# Mutating a minibinder against a Prevotella SprT-like domain-containing protein

The target is an SprT-like domain-containing protein from Prevotella, or possibly one domain of it: MSYSVEFYIDLLHKIYPCKESFVVDVKHKRNKRIMGTYTPSLHRIRIYDRYSDKDNINTAIHEYAHHIHYTEKEKEAKNNRPHRPEFKLIYYAFVVKAIQKGLVSNLLIDDLVAK

The starting design is a 94-residue minibinder: MSSFFLRLFGDDDDDDEDYFEEIVKAIEVVIEFLRELGSENSSKIKKLLKLLAEFADEVLELIKKGFSDEDIDRLLDKFIKSFLRVFFDDLIDQ

Computed backbone of the complex, before any changes:
């Protein structure tokens, strides 16, 4: 099953209310290894929908963490290397909130953090 | 149990950005611990996940406004005490 752009936007707003609007773009591309991207200049979250619904949701949350980082902590977001832990913290917080709030029934504790 | 606490309070290195890394590590340890709990602990998992989500909200506020060492210490102490209370509550009440 493929989630709509509107589904992702609604999901992400329920996790954390953003100050700056964003757009979601869902693509089907063969031979891409990248699961998604965030383009700061466009405020655009892109999801390459080739895998499971839970993988796509994790991707959406991951790119949303970039959006929030760039729009609320721009200096730190642009200087990624020393602020990588700050980004990871935002991402993990969003995943925990999504699971705790029951926003997606198939997102389980086992899906929280990649090794 | 001692391994869990050692993971939470790992070695101190540098000052400034190390606090974010320490919080990230604490969340990772808690998540790993929750994964190791079985389905028979669903009520405990639900309570601990709620505490973790509340901790996550407080962390997001600190990131937003900035923080002092006292803010971080207070937040971690509060979370650890609440976590231990929930985790061991079954042993005391039951």

The site is mostly helical. Target residues Leu89, Ile90, Tyr92, Ala93, Phe94 and Val96 offer a largely hydrophobic surface, with charged Glu86, Lys88 and Lys97 alongside. The binder's helix 2 runs from target Pro85 past Tyr92 to Ile109, Leu112 and Val113. Its helix 3 runs from target Gln100 back toward Tyr16 and Lys73.

All structures and effects on binding here are computed, not measured, and each outcome reflects how a structure prediction model rates the interface.

1. Leu60→Ile gives a predicted loss against the starting design. On helix 3, binder Leu60 nestles among target Tyr16, Ile90, Ala93 and Phe94, whereas the mutant cannot be placed reliably. Isoleucine has the same size but branches closer to the backbone, so this pocket seems to care about shape as well as hydrophobicity. Leu60 stays.

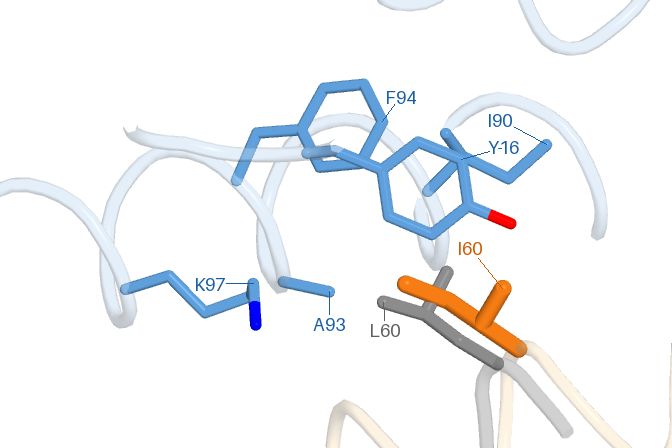
Leu60→Ile is shown with the old side chain in gray, the new one in orange, and target Tyr16, Ile90, Ala93, Phe94 and Lys97 in blue. Each close-up shows one of several predicted models, with close polar atoms joined by dashes; the text follows the consensus of the predictions, so the two can differ.

2. With Arg35→Ile, the modelled interaction gets weaker. Binder Arg35, on helix 2, lies against target Ile109, but the mutant has no dependable pose to compare. One possibility is that this end of the site suits a polar side chain better than a branched hydrocarbon. The mutation is dropped.

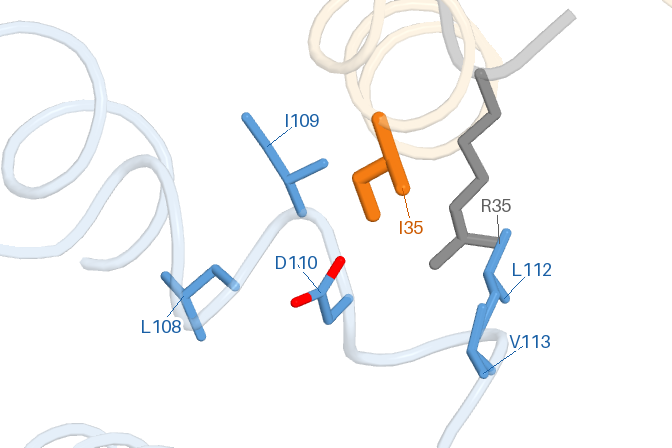
Arg35→Ile appears beside target Ile109, Asp110, Leu112 and Val113.

3. Val59→Thr leaves predicted affinity about the same. Both side chains reach from helix 3 to target Leu89, and their similar shapes may explain why the hydroxyl is tolerated. Elsewhere, binder Glu17 meets target Pro82 and binder Arg35 hydrogen-bonds to the backbone of target Asp110, to no net benefit. The starting design remains the best design so far.

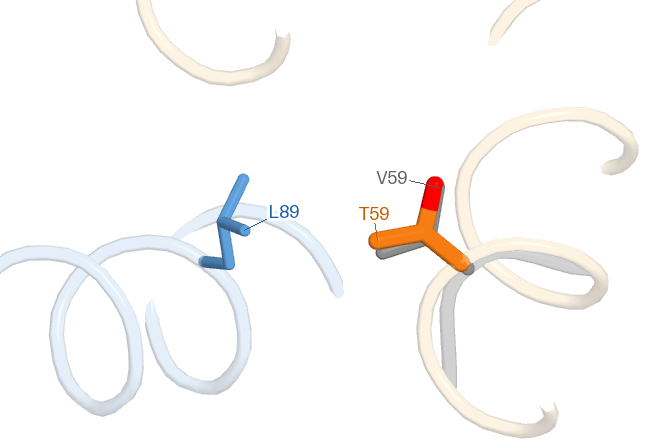
Val59→Thr is drawn with target Leu89.

4. For Ile31→Met/Ile45→Val, the modelled interface improves. Binder Ile31, on helix 2, touches target Leu112 and Val113, while methionine touches Val96 and Leu112. Its longer, flexible chain may bridge these parts of the target more easily. Binder position 45 makes no persistent contact in either form, so Met31 is the likelier contributor, although this mutant cannot separate the two. Both mutations are carried forward.

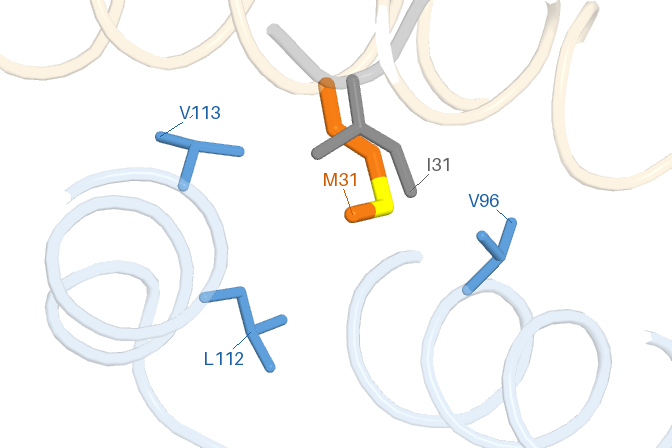
Ile31→Met is shown among target Val96, Leu112 and Val113.

5. Phe20→Asp/Glu28→Asp/Ala53→Pro brings a large predicted loss and is discarded. Beforehand, binder Phe20 covers target Pro85, Glu86 and Leu89, binder Glu28 hydrogen-bonds to target Tyr92, and binder Ala53 rests on target Gln100. No reliable complex emerges afterward. Any of the mutations could hurt: Asp20 puts a negative charge near target Glu86, Asp28 has less reach, and Pro53 may disrupt helix 3.

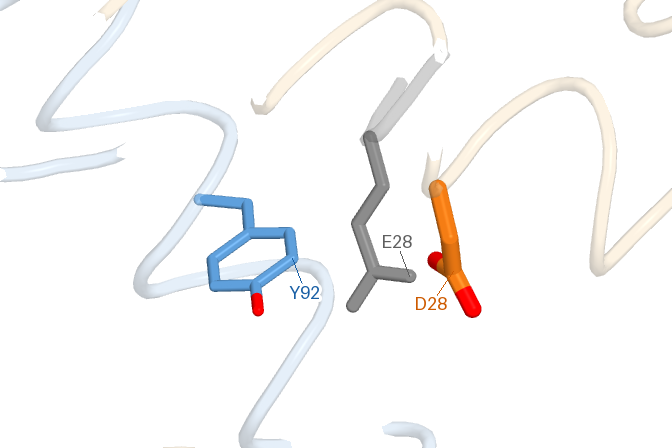
Glu28→Asp is shown near target Tyr92, with the mutant laid onto the earlier design's pose.

6. With Asp11→Ser/Phe20→Leu/Arg35→Ser, computed binding goes up. Binder Leu20 keeps target Glu86 and Leu89 but lets go of Pro85. Binder Ser35 hydrogen-bonds to target Asp110 in place of arginine's contact with Ile109, and binder loop position 11 has no lasting contact either way. Nearby, binder Leu34 picks up target Ile109, and contact with target Tyr92 passes from binder Val24 to Met31. A small hydroxyl is a natural partner for aspartate, but no single mutation can take the credit. All three are kept.

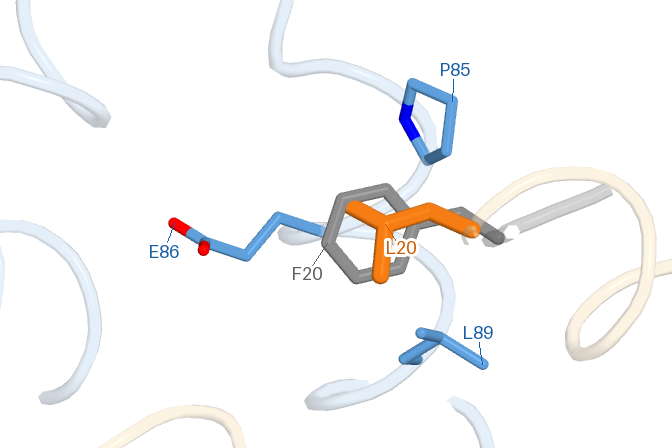
Phe20→Leu appears with target Pro85, Glu86 and Leu89.

7. Ile27→Phe makes the modelled interaction stronger. From the middle of helix 2, isoleucine touches target Tyr92, while phenylalanine reaches Leu89 as well. The larger ring plausibly fills spare room over this hydrophobic patch, outweighing a lost contact between binder Met31 and target Ile109. This mutant becomes the best design so far.

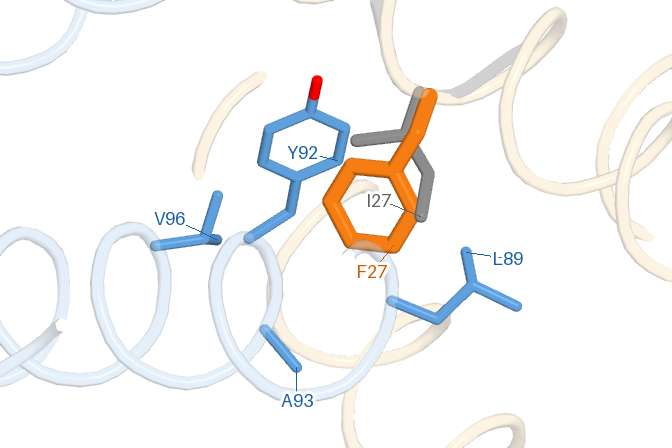
Ile27→Phe is drawn with target Leu89, Tyr92, Ala93 and Val96.

8. After Ser35→Gln/Leu52→Arg, predicted affinity falls sharply. Binder Gln35 still hydrogen-bonds to target Asp110, and binder Arg52 still touches target Val96, but the binder shifts on the site. Its Ala56, Val59 and Phe67 gain target Val96, Ala93 and Glu86, respectively, while its Met31, Leu49 and Leu60 lose target Tyr92, Ile99 and Ile90. A long, charged side chain against nonpolar Val96 is a plausible cause, though it is not tested alone. Neither mutation is kept.

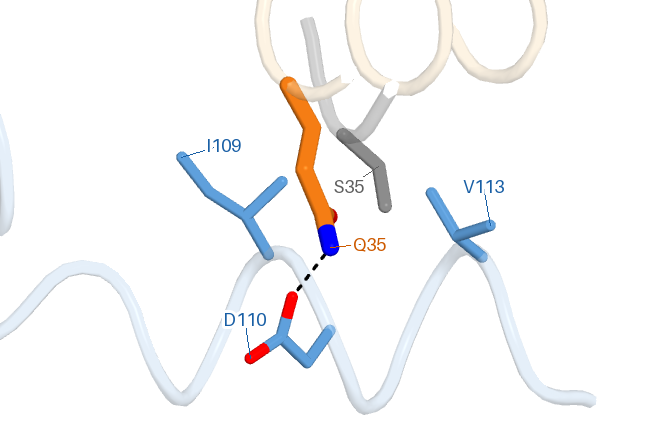
Ser35→Gln is shown beside target Ile109, Asp110 and Val113.

9. With Glu32→Val/Ile63→His, the modelled interface deteriorates. Binder Val32 settles against target Val113, which glutamate only grazes. Binder His63 retains isoleucine's backbone hydrogen bond to target Lys73 and its contacts with Glu86 and Ile90, and also leans on Lys73. These contacts do not explain the loss, a reminder that touching more need not mean fitting better. The pair is set aside.

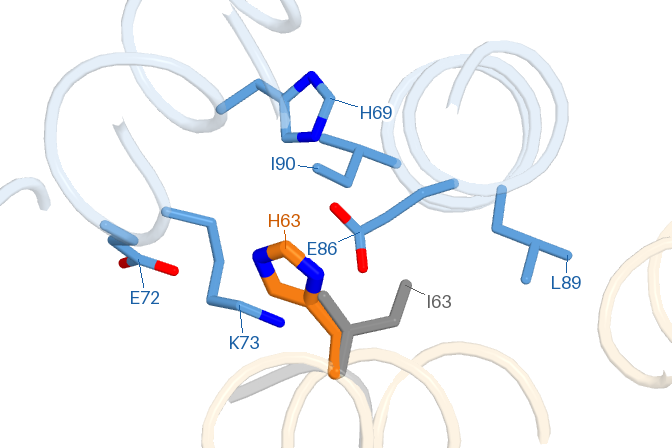
Ile63→His appears among target residues including Lys73, Glu86 and Ile90.

10. Glu28→Trp/Lys50→Ala/Leu60→Val sends computed binding steeply down, with no trustworthy pose, and is rejected. It removes the binder carboxylate that hydrogen-bonds to target Tyr92 and shortens the side chain in the pocket around target Tyr16 and Phe94. Binder Lys50 only brushes target Gln100, so suspicion falls on the other two mutations. Valine also shares the early branching of isoleucine, which fares poorly at position 60 in mutant 1.

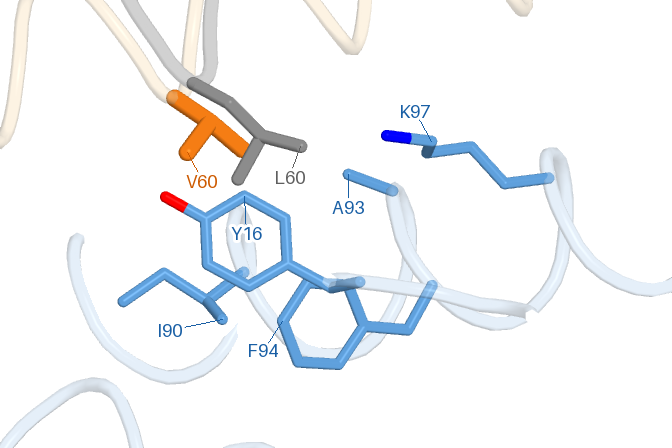
Leu60→Val is drawn with target Tyr16, Ile90, Ala93, Phe94 and Lys97.

11. Lys65→Arg leaves the modelled interface essentially unchanged. This helix 3 position has no sustained contact with the target before or after, and it keeps its positive charge. The best design so far retains lysine.

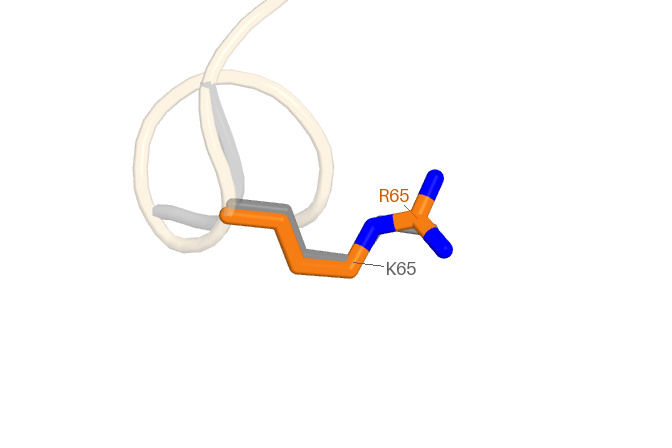
Lys65→Arg is shown with no target residue close enough to draw.

12. For Leu20→Phe/Glu28→Phe, the modelled interaction gets much weaker. Binder Phe20 regains target Pro85 while keeping Glu86 and Leu89. Binder position 28 gives up its hydrogen bond and packing with target Tyr92 and touches Val113 instead. Since earlier designs accommodate Phe20, the lost link to Tyr92 is the likelier explanation, though it is not isolated. Both mutations are dropped.

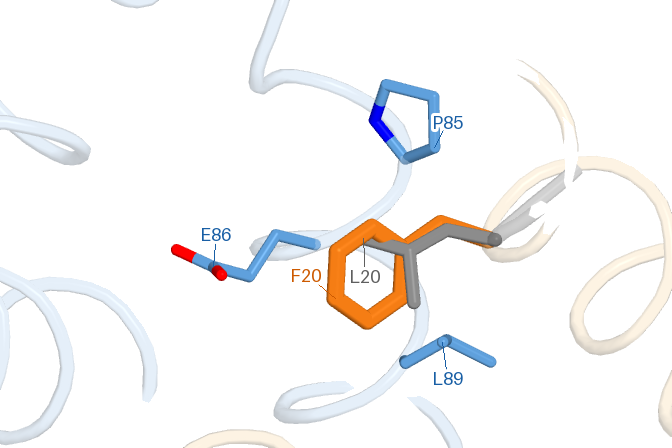
Leu20→Phe appears beside target Pro85, Glu86 and Leu89.

13. With Leu20→His, computed binding holds about level. Histidine keeps leucine's contacts with target Glu86 and Leu89 and adds Pro85, while binder Ile63 gains packing against target Lys73. This end of helix 2 evidently accepts a polar ring as well as a hydrocarbon. Leu20 stays.

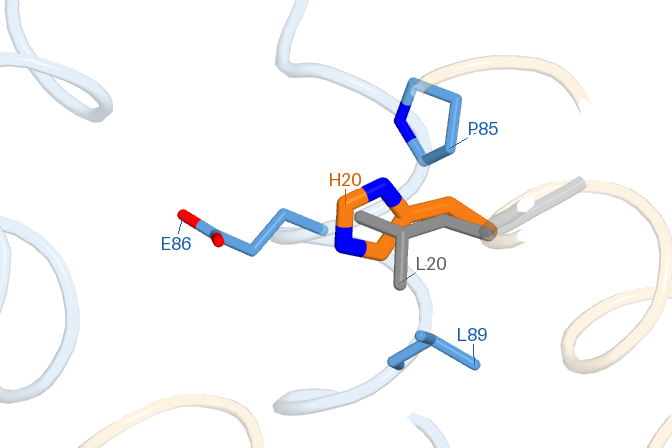
Leu20→His is shown with target Pro85, Glu86 and Leu89.

14. Val24→Asn/Leu49→Lys produces a large predicted loss and is not carried forward. Binder Val24 sits against target Pro85, Lys88 and Leu89, and binder Leu49 against target Ile99. The mutant finds no convincing placement. Both mutations put polar groups where nonpolar ones packed, so either may cost hydrophobic contact.

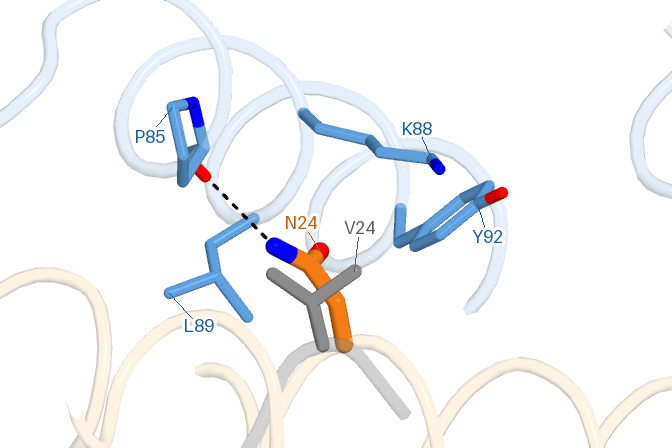
Val24→Asn is drawn among target Pro85, Lys88, Leu89 and Tyr92.

15. With Ala56→Leu, the modelled interface deteriorates badly. Alanine on helix 3 faces target Ala93, and leucine reaches Val96 too. However, binder Met31, Leu49 and Val59 lose target Tyr92, Ile99 and Leu89, respectively. The extra bulk probably acts as a wedge where the helices need to lie close. Ala56 is retained.

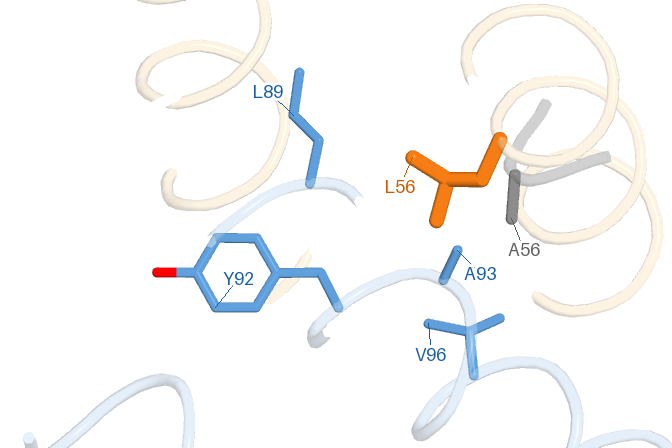
Ala56→Leu appears with target Leu89, Tyr92, Ala93 and Val96.

16. Glu21→Val/Leu60→Arg makes predicted affinity fall steeply. Binder Glu21 touches target Pro85, and binder Leu60 occupies the pocket of target Tyr16, Ile90, Ala93, Phe94 and Lys97. The mutant's pose is too uncertain to read. Arginine would put a positive charge in a largely nonpolar hollow beside a lysine, which makes it the main suspect, though Val21 may contribute. Neither is kept.

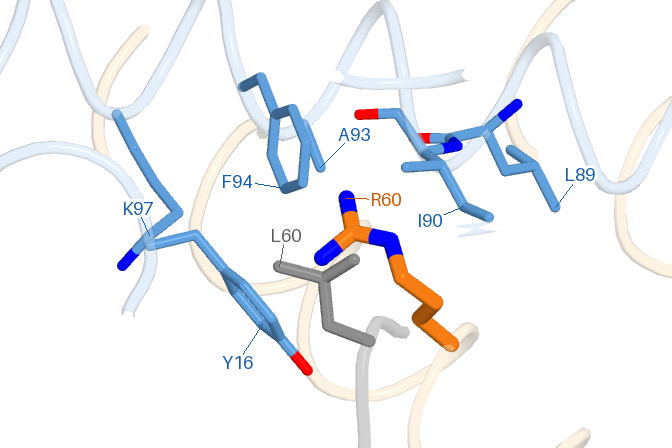
Leu60→Arg is laid onto the earlier design's pose, near target Tyr16, Ile90, Ala93, Phe94 and Lys97.

17. For Asp57→Phe, computed binding goes far down, and the model no longer settles on a complex. Binder Asp57, on helix 3, forms a salt bridge with target Lys97. A bulky, uncharged ring cannot replace that pairing, which suggests the negative charge matters here. Asp57 stays.

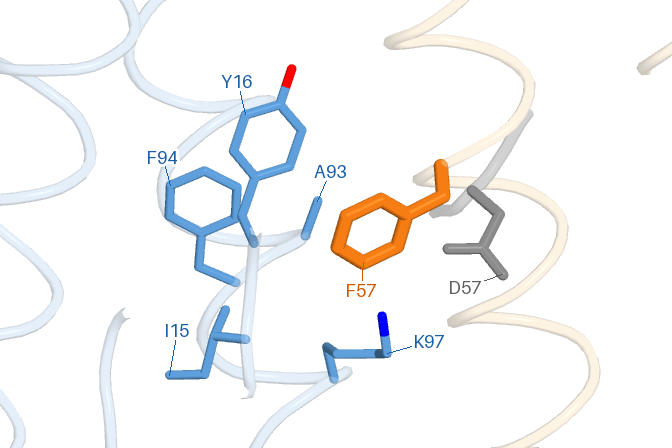
Asp57→Phe is shown near target Ile15, Tyr16, Ala93, Phe94 and Lys97.

18. Leu34→Tyr yields a predicted gain and is carried forward. On helix 2, tyrosine keeps leucine's contact with target Ile109 and adds both packing and a hydrogen bond with Asn106. Binder Phe27, Met31 and Ala56 also gain target Ala93, Val113 and Val96, respectively. A ring tipped with a hydroxyl seems well suited to this mix of nonpolar and polar neighbors.

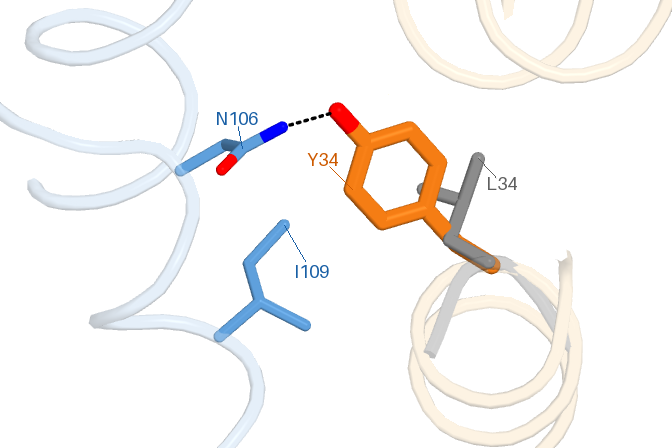
Leu34→Tyr is drawn beside target Asn106 and Ile109.

19. With Ile23→Met, predicted affinity rises. Both side chains extend from helix 2 to target Leu89, and the only other change is that binder Leu20 loses target Glu86. The contacts do not explain the gain, although flexible methionine may fit Leu89 more comfortably. The mutation is kept.

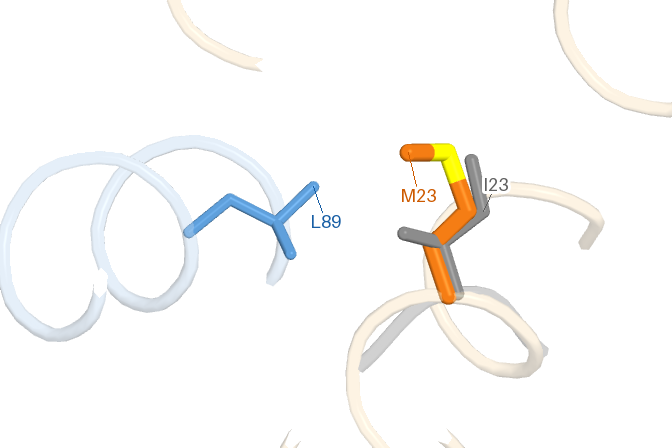
Ile23→Met appears next to target Leu89.

The best design overall is mutant 19: MSSFFLRLFGSDDDDDEDYLEEMVKAFEVVMEFYSELGSENSSKVKKLLKLLAEFADEVLELIKKGFSDEDIDRLLDKFIKSFLRVFFDDLIDQ

It carries Asp11→Ser/Phe20→Leu/Ile23→Met/Ile27→Phe/Ile31→Met/Leu34→Tyr/Arg35→Ser/Ile45→Val. Its interface is modelled with confidence and represents a large predicted gain over the starting design.

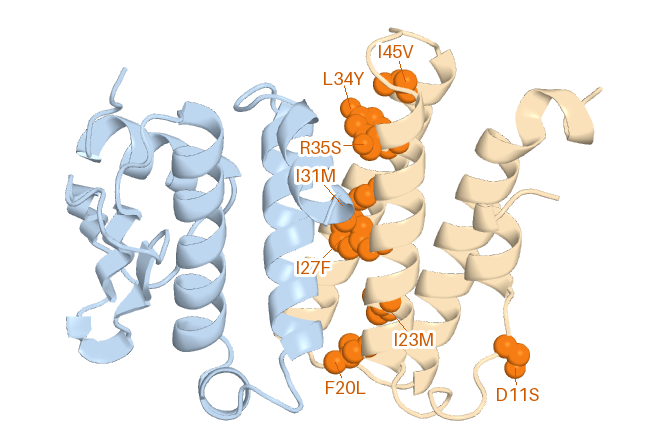
The whole final complex is shown with the target in pale blue, the binder in pale orange, and side chains that differ from the start as orange spheres.

Against this target, the predictions favor a closely fitted hydrophobic face across target Leu89, Tyr92, Ala93 and Val96. On binder helix 2, Met23 and Phe27 each bring a predicted gain alone, while Met31 is supported as part of a pair. On binder helix 3, the predictions favor a small Ala56 opposite target Ala93, and Leu60 in the pocket by target Tyr16 and Phe94. Binder Val24, Leu49 and Leu52 seem best left nonpolar, though that evidence comes from combined mutations.

Around this face, the predictions favor matched polar partners: binder Asp57 for target Lys97, and binder Tyr34 for target Asn106. Less directly, they support binder Glu28 for target Tyr92 and binder Ser35 for target Asp110. Binder positions 20, 59 and 65 allow some variation. The changes to avoid in the binder are bulk at 56, early branching at 60, an aromatic ring in place of the acid at 57 and, probably, charges in the hydrophobic face or proline within helix 3.